Client: The target is a MoaD/ThiS family protein from a Solirubrobacterales bacterium: MEVRIRLGSGIARFAKAPMLRLELPAGATVDDVYERLAAGHPELAPALRSALPVLRGVHVERGRQLAHGDEVALLAPVAGG

The starting antibody Fv, with heavy (HC) and light (LC) chains each numbered sequentially: VH: QVQLQQSGAELVKPGASVKLSCKASGYTFTDYEINWVRQRPEQGLEWIGWIDSEFGYTQYNEKFKGKATLTTDTSSSTAYMQLSRLTSEDSAVYFCARSLTFPSLDYWGQGTLVTVSA VL: DIVMTQSPATLSVTPGDRVSLSCRASQSVKKYLHWYQQKSHESPRLLIKYANELASGIPSRFSGSGSGSDFTLSINSVEPEDVGVYYCQNYRLGPATFGAGTKLELK

Co-folded model of the target and the binder:
């Protein structure tokens, strides 16, 4: 299955592209997104430790199962909270 | 239909450089990465690296840093690999292959034979 | 680097046979394991992705199983056109690595 990853500005400055496409096995979760990005883009690994995953405007847990065509936003945490 | 058409065989002397090409057709070139793989009969298949066709970002197998340089030309939908300081150990078939963010290599070029001979 | 070990090195078969090819990873690759077929004088072709998902256009006689570190490619009824070398590939951690291949040949 194919998903899109939108990097928030606080994370995108470490990447060469603000939007990534990612192929995953069926049944993959948000945690798989973090692992695959760290493997393919090791320069992002430090930023990914604190990144918050958002699916369709809602914060989701890393165990959330993804579907083909989903877009996951990875956002830097808001300061103080 | 997706195709990766690679440049023709090369016969070169030790110490030289060679630039191999991989022309893509049948898909949106900038949506996928191009990987390069070396095949030597007794060493099997070795991943060299990949290049992002849209932005030119690269990742190399450490073994090939300083040996291989990957580039693209989006206007011609072509990926390139330059191999430098060639030795007889670099004699092999070199393949290009398409992937989406480094998972599976779904389409392969026909390969380019490089022979390094004194 | 993750070492991929394939066995057997060569498998001699008769058309119609059911065969299984083994691939073992030196550490867990979860489901990030792909299988390729390379026929004589051809480039590799993707057969199975993510251990068990058939690639586009691949006959249903091919199947894959396993997760973690032990994987199997199965052909439930070998055809003469299946002759070639079969490679497994890790793509979870570090550089992508390939097994040494299993050669499938006719008796």

Consultant: All structures and binding outcomes here are computed predictions, not measurements.

Client: LC Tyr91 hydrogen-bonds through its backbone to target Arg36. What does LC Y91D do?

Consultant: It ranks higher and is carried forward. The aspartate keeps that bond and adds a salt bridge to Arg36, on the target's helix. This charge pairing probably outweighs the contacts lost elsewhere.

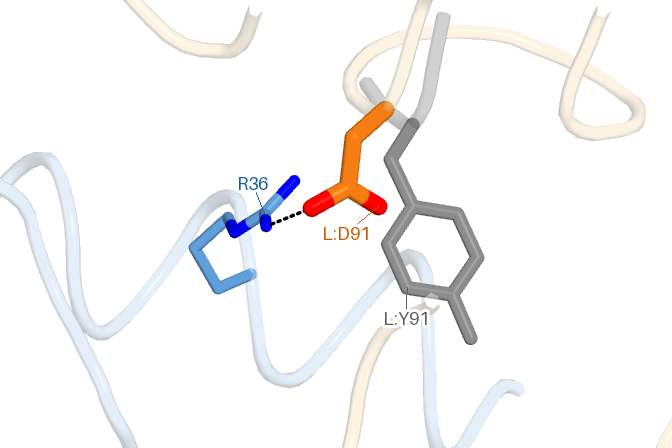
LC Y91D beside target Arg36, with the old side chain gray, the new one orange and target residues blue. Throughout, dashed lines are the polar contacts of just the one model drawn; the description keeps to bonds found in a majority of the models.

Client: Next are HC F102I, LC K30G and LC Y50W. The phenylalanine touches target Leu22 and the helix, the lysine pairs with target Asp32 and Glu35, and the tyrosine lies along target Glu23 to Pro25.

Consultant: This variant ranks far lower than the best design so far. Glycine forfeits the salt bridges, tryptophan loses the tyrosine's hydrogen bonds to target Glu23, and isoleucine covers less of the target. Any of these losses could contribute.

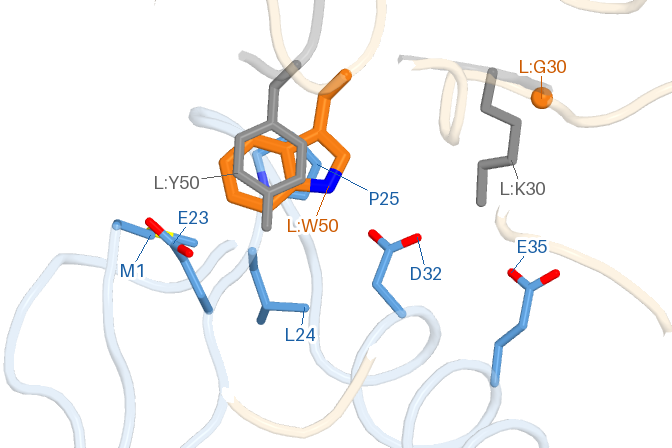
LC Y50W and LC K30G with target Glu23, Pro25, Asp32 and Glu35.

Client: What about HC Y57L, HC L100Y and LC D91F? HC Tyr57 touches target Lys16, HC Leu100 meets target Glu2, Arg21 and Glu23, and LC Asp91 pairs with target Arg36.

Consultant: They are predicted to destabilize the complex greatly. The new tyrosine hydrogen-bonds to target Glu2 and Arg21, but salt bridges to target Arg36 and Arg21 disappear, which may be the larger effect.

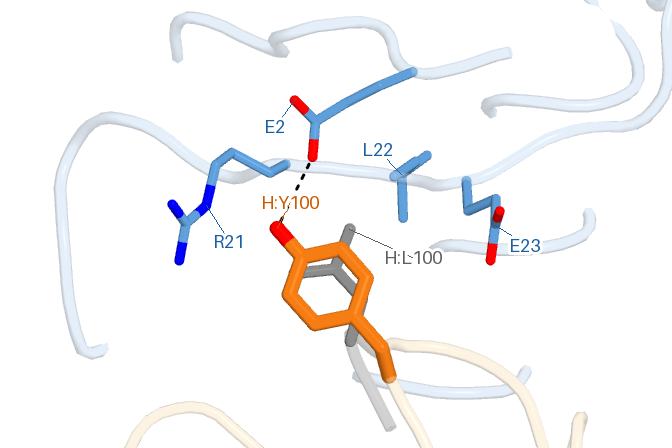
HC L100Y with target Glu2, Arg21 and Glu23.

Client: And HC Y57A, T101S and F102Q? The tyrosine contacts target Lys16, the threonine bonds to the backbone of target Arg21, and the phenylalanine spans target Leu22 and the helix.

Consultant: The set is predicted to be neutral and is not kept. Alanine still reaches target Lys16, serine bonds to the backbone of target Glu23 instead, and glutamine rests against target Arg36. Either the aromatic rings are dispensable here, or gains and losses cancel.

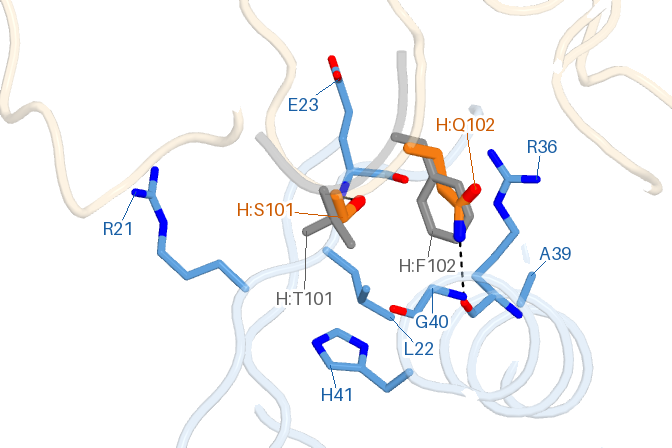
HC F102Q and T101S with target Arg21, Glu23 and Arg36.

Client: Take HC F55Y, HC S104D and LC Y32H. The original residues respectively touch target Ala17, graze target Glu23, and lean on target Pro25 and Arg36.

Consultant: Together they are expected to hurt badly. Histidine retains the same partners and tyrosine bonds to the backbone of target Lys16, but HC Asp104 sits near target Glu23. Repulsion between those acids is a plausible cause.

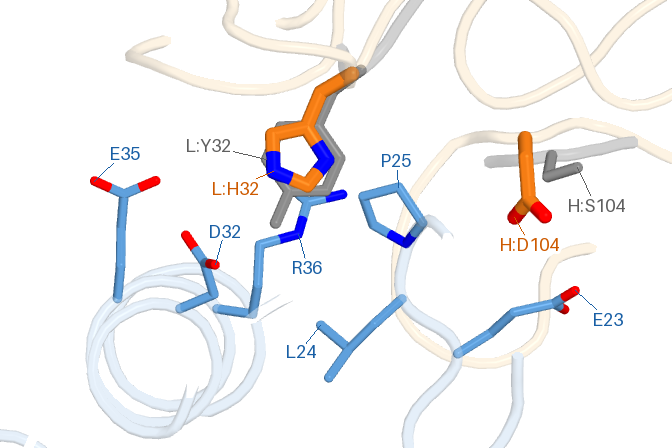
LC Y32H and HC S104D with target Glu23, Pro25 and Arg36.

Client: How do HC L100Y, HC T101S and LC R92Y fare? The leucine and threonine lie along the target strand around Arg21, while the arginine pairs with target Glu35.

Consultant: This variant is superior by the score and becomes the best design so far. HC Tyr100 covers target Glu2 and Arg21 to Glu23, HC Ser101 bonds to the backbone of target Glu23, and LC Tyr92 hydrogen-bonds to target Glu35. Target Arg21 trades its salt bridge with HC Asp31 for bridges with HC Glu33 and Asp52. A better enclosed arginine may explain the gain, though no mutation is isolated.

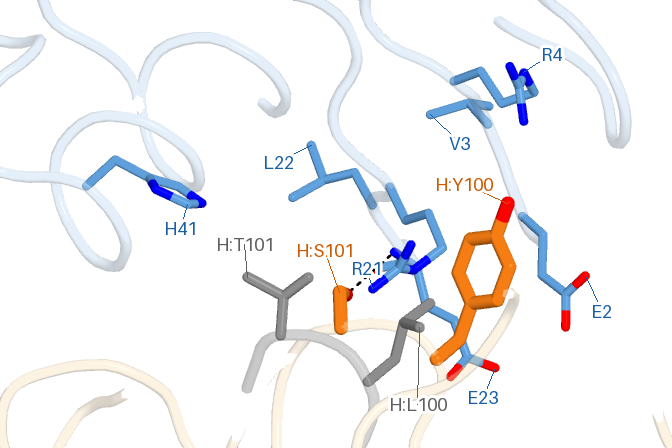
HC L100Y and T101S with target Glu2, Arg21, Leu22 and Glu23.

Client: HC Phe55 rests against target Ala17. What happens with HC F55Y alone?

Consultant: It ranks about the same, so phenylalanine stays. Tyrosine makes the same contact, and its hydroxyl apparently adds little.

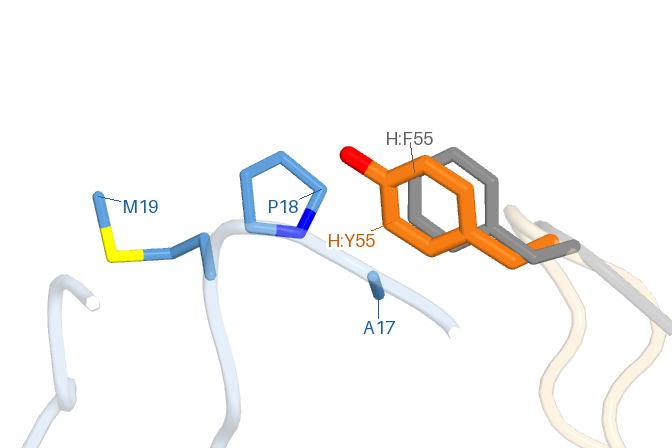
HC F55Y with target Ala17, Pro18 and Met19.

Client: Consider HC Y100E, HC F102W and LC K31W. The tyrosine covers the target's strands, the phenylalanine reaches its helix, and the lysine just brushes target Pro25.

Consultant: They are predicted to be strongly deleterious. The complex cannot be modelled reliably, so the new contacts are unknown. An acid near target Glu2 and Glu23 might be repelled, but that is conjecture.

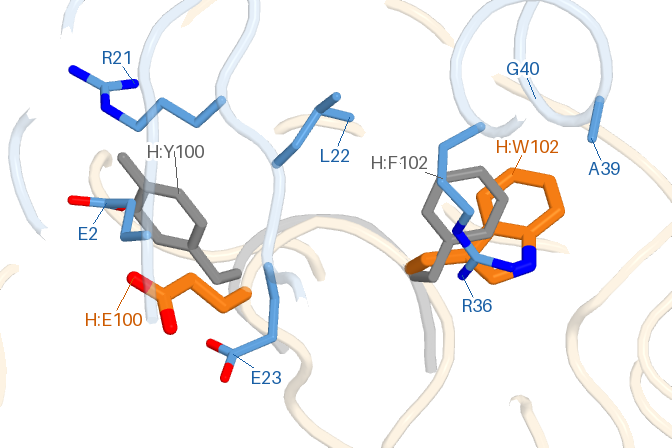
HC Y100E and F102W with target Glu2, Glu23 and Arg36.

Client: What of HC Y100L, HC S101N and LC D91Y? The current residues bond to target Arg21, Glu23 and Arg36, respectively.

Consultant: The result is far inferior by the score. Asparagine finds hydrogen bonds, including to target His41, but LC Tyr91 cannot form a salt bridge with target Arg36, and HC Glu33 loses its bridge to target Arg21. Loosening both arginines probably costs more than asparagine supplies.

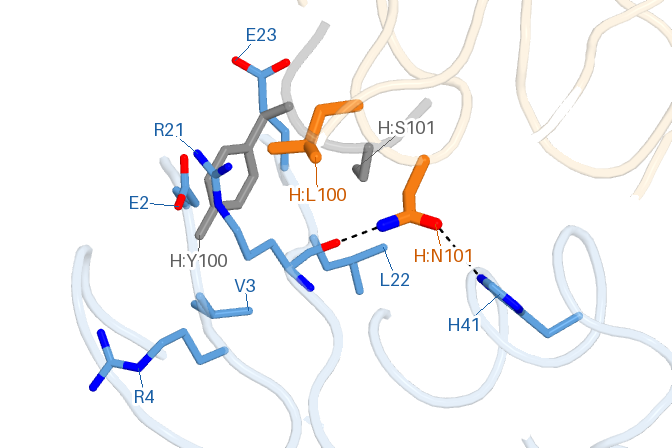
HC Y100L and S101N with target Arg21, Glu23 and His41.

Client: Now HC S101N, HC S104Y and LC Y50S. HC Ser101 and LC Tyr50 both bond to the backbone of target Glu23, which HC Ser104 hardly reaches.

Consultant: This combination ranks much lower. Both bonds vanish, with asparagine turning to the backbone of target Arg21 and LC Ser50 touching only target Pro25. HC Tyr104 settles against target Glu23, but seemingly cannot replace the lost hold on that strand.

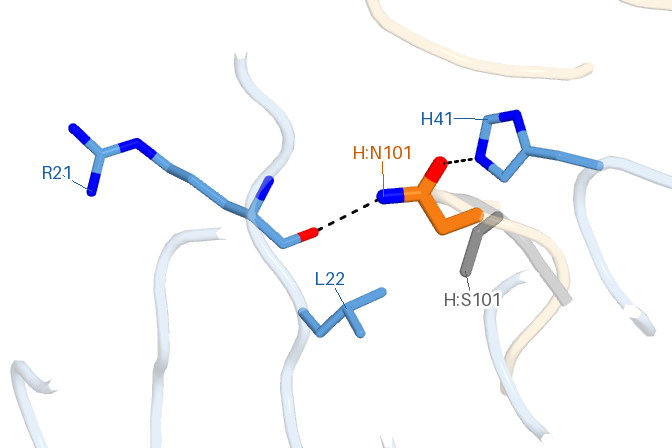
HC S101N with target Arg21, Leu22 and His41, the old binder overlaid on the new pose.

Client: How about HC D31N, HC Q59L and LC Y32N? The aspartate's backbone bonds to target Arg21, the glutamine skims target Gly40, and the tyrosine contacts target Pro25 and Arg36.

Consultant: They are expected to hurt considerably. The HC contacts are unchanged, whereas LC Asn32 scarcely reaches either former partner. Lost aromatic packing is the likeliest explanation, though it is not tested alone.

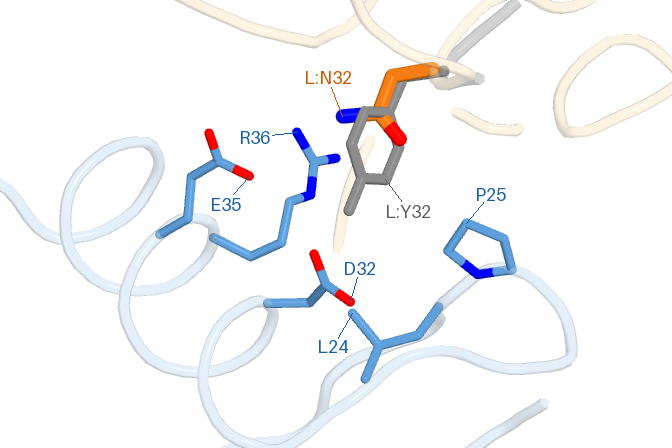
LC Y32N with target Pro25 and Arg36.

Client: And HC E54Y, S101I and S104Y? HC Ser101 bonds to the backbone of target Glu23, while HC Glu54 and Ser104 only graze target Arg21 and Glu23, respectively.

Consultant: These are predicted to destabilize the complex severely. The pose shifts, gaining contacts at target Lys16 and shedding bonds to target Arg21. Isoleucine touches target Leu22 and His41 but has no hydroxyl for the strand's backbone, which may contribute.

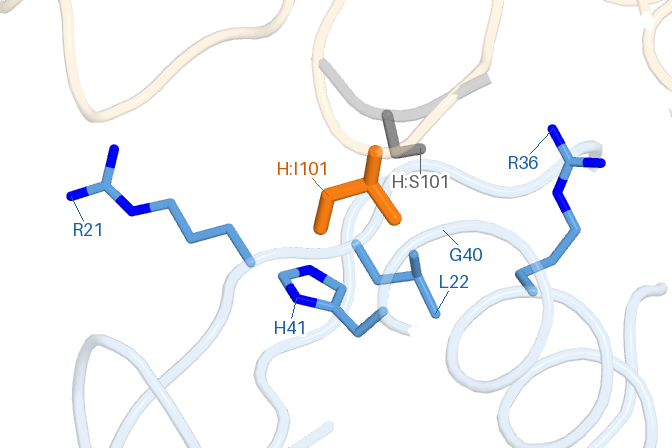
HC S101I with target Leu22 and His41, the old binder overlaid on the new pose.

Client: What follows from HC Y100I, HC F102Y and LC Y92L? The old residues respectively cover the target's strands, span its Leu22 and helix, and bond to its Glu35.

Consultant: By the score, this variant is markedly inferior. HC Tyr102 bonds to the helix backbone, but leucine loses the hydrogen bond to target Glu35, and target Arg21 loses its salt bridges. Those polar losses probably dominate.

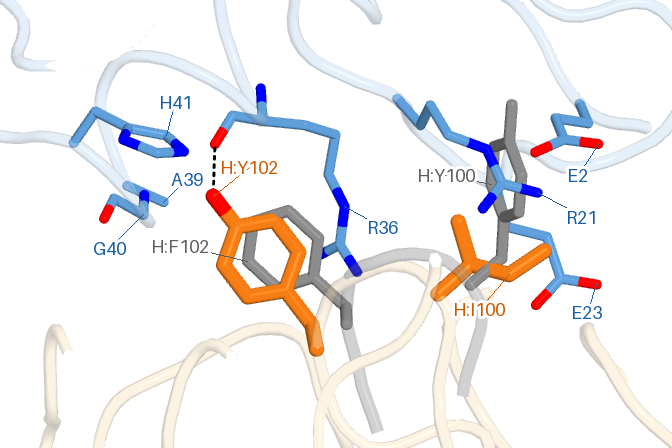
HC Y100I and F102Y with target Arg21, Arg36 and Gly40.

Client: Another variant combines HC S101A, LC K31P and LC Y92L. The serine bonds to target Glu23, the lysine brushes target Pro25, and the tyrosine bonds to target Glu35.

Consultant: It is predicted to be highly deleterious. Alanine touches target Arg21 and Leu22, while proline and leucine make only glancing contact. Removing the hydrogen-bonding hydroxyls is a likely cause, and proline might also strain its loop.

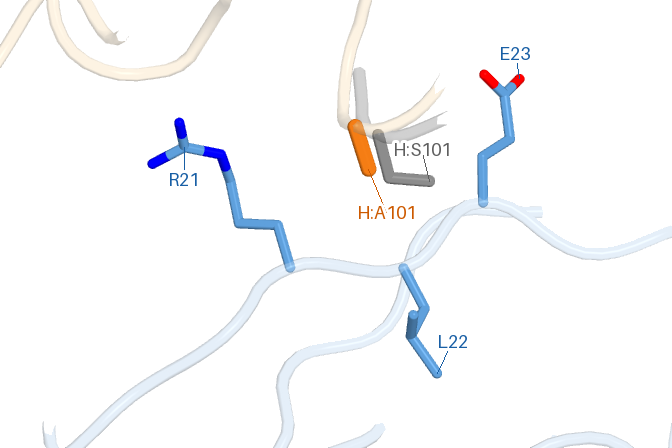
HC S101A with target Arg21, Leu22 and Glu23.

Client: What about HC F102D, LC E53V and LC Y92W? The phenylalanine and tyrosine contact the target's helix, and the glutamate bonds to the backbone of target Ala26.

Consultant: That set ranks far lower. No dependable binding arrangement emerges, so contacts cannot explain the result.

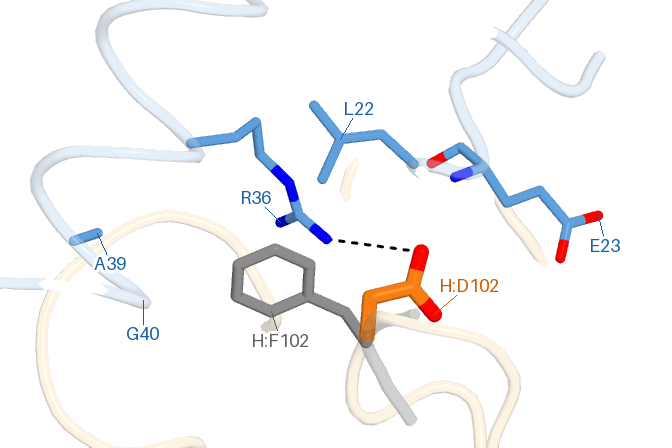
HC F102D with target Leu22, Arg36, Ala39 and Gly40.

Client: HC Tyr57 lies against target Lys16. How does HC Y57H do?

Consultant: It is predicted to be neutral and is not adopted. Histidine preserves the contact, suggesting that either ring serves.

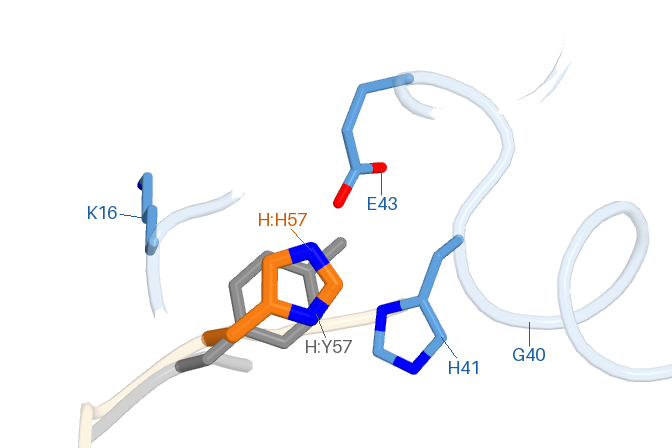
HC Y57H with target Lys16, His41 and Glu43.

Client: And HC E33N, F55Y and Y57H together? The glutamate pairs with target Arg21, while the rings touch target Ala17 and Lys16.

Consultant: They are predicted to stabilize the complex, and all are kept. HC Asn33 hydrogen-bonds to target Arg21, HC Tyr55 extends to target Pro18, and HC His57 bonds to the backbone of target Ala15. Each ring mutation is neutral alone, so the gain may come from HC E33N or from the combination.

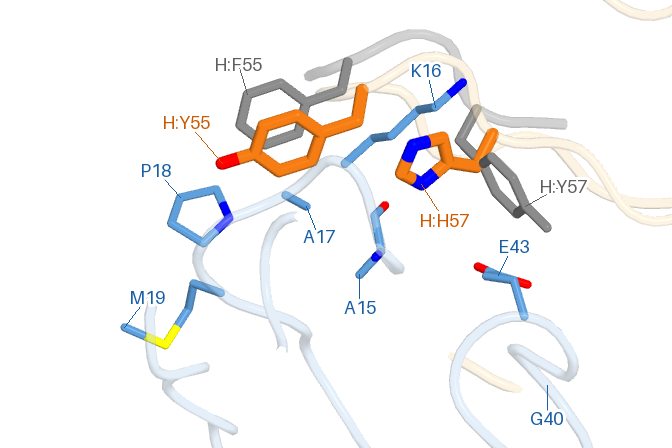
HC Y57H and F55Y with target Ala15, Lys16, Ala17 and Pro18.

Client: Which design is best overall?

Consultant: That one, which ranks far higher than the start and has a confidently modelled interface. It carries HC E33N, F55Y, Y57H, L100Y and T101S, plus LC Y91D and R92Y: VH: QVQLQQSGAELVKPGASVKLSCKASGYTFTDYNINWVRQRPEQGLEWIGWIDSEYGHTQYNEKFKGKATLTTDTSSSTAYMQLSRLTSEDSAVYFCARSYSFPSLDYWGQGTLVTVSA VL: DIVMTQSPATLSVTPGDRVSLSCRASQSVKKYLHWYQQKSHESPRLLIKYANELASGIPSRFSGSGSGSDFTLSINSVEPEDVGVYYCQNDYLGPATFGAGTKLELK

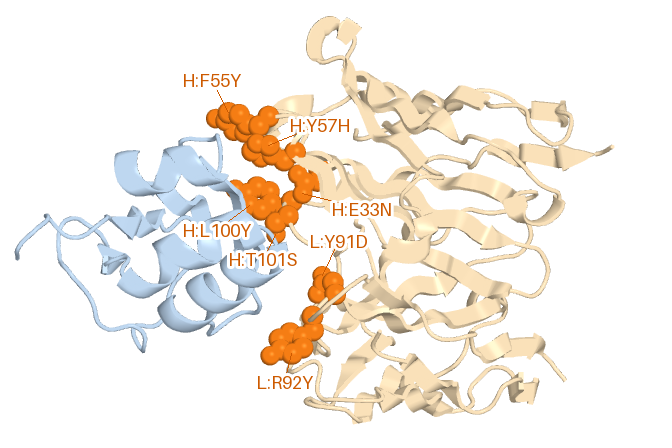
The final complex, with the target pale blue, the binder pale orange and side chains that differ from the start as orange spheres.

Client: What does this target want from a binder?

Consultant: The predictions favor aromatic packing and backbone hydrogen bonds along the target strand from Arg21 to Leu24, supplied by HC Tyr100, a small hydroxyl at HC Ser101, and LC Tyr50. Target Arg21 suits a polar surround, including HC Asn33 and Asp52.

On the helix they favor complementary charges: LC Asp91 for target Arg36, the clearest single gain, and LC Lys30 for target Asp32 and Glu35. LC Tyr32, LC Tyr92 and HC Phe102 add packing, although glutamine is tolerated at HC 102 in one combination. The target loop from Ala15 to Pro18 appears more forgiving, accepting polar rings at HC 55 and 57.

The predictions disfavor acids at HC 100 or 104 near target Glu23, small replacements for LC Tyr32 or Tyr50, leucine at LC 92, and losing the HC 101 hydroxyl or the LC 91 charge. Each warning is an inference from variants with several mutations.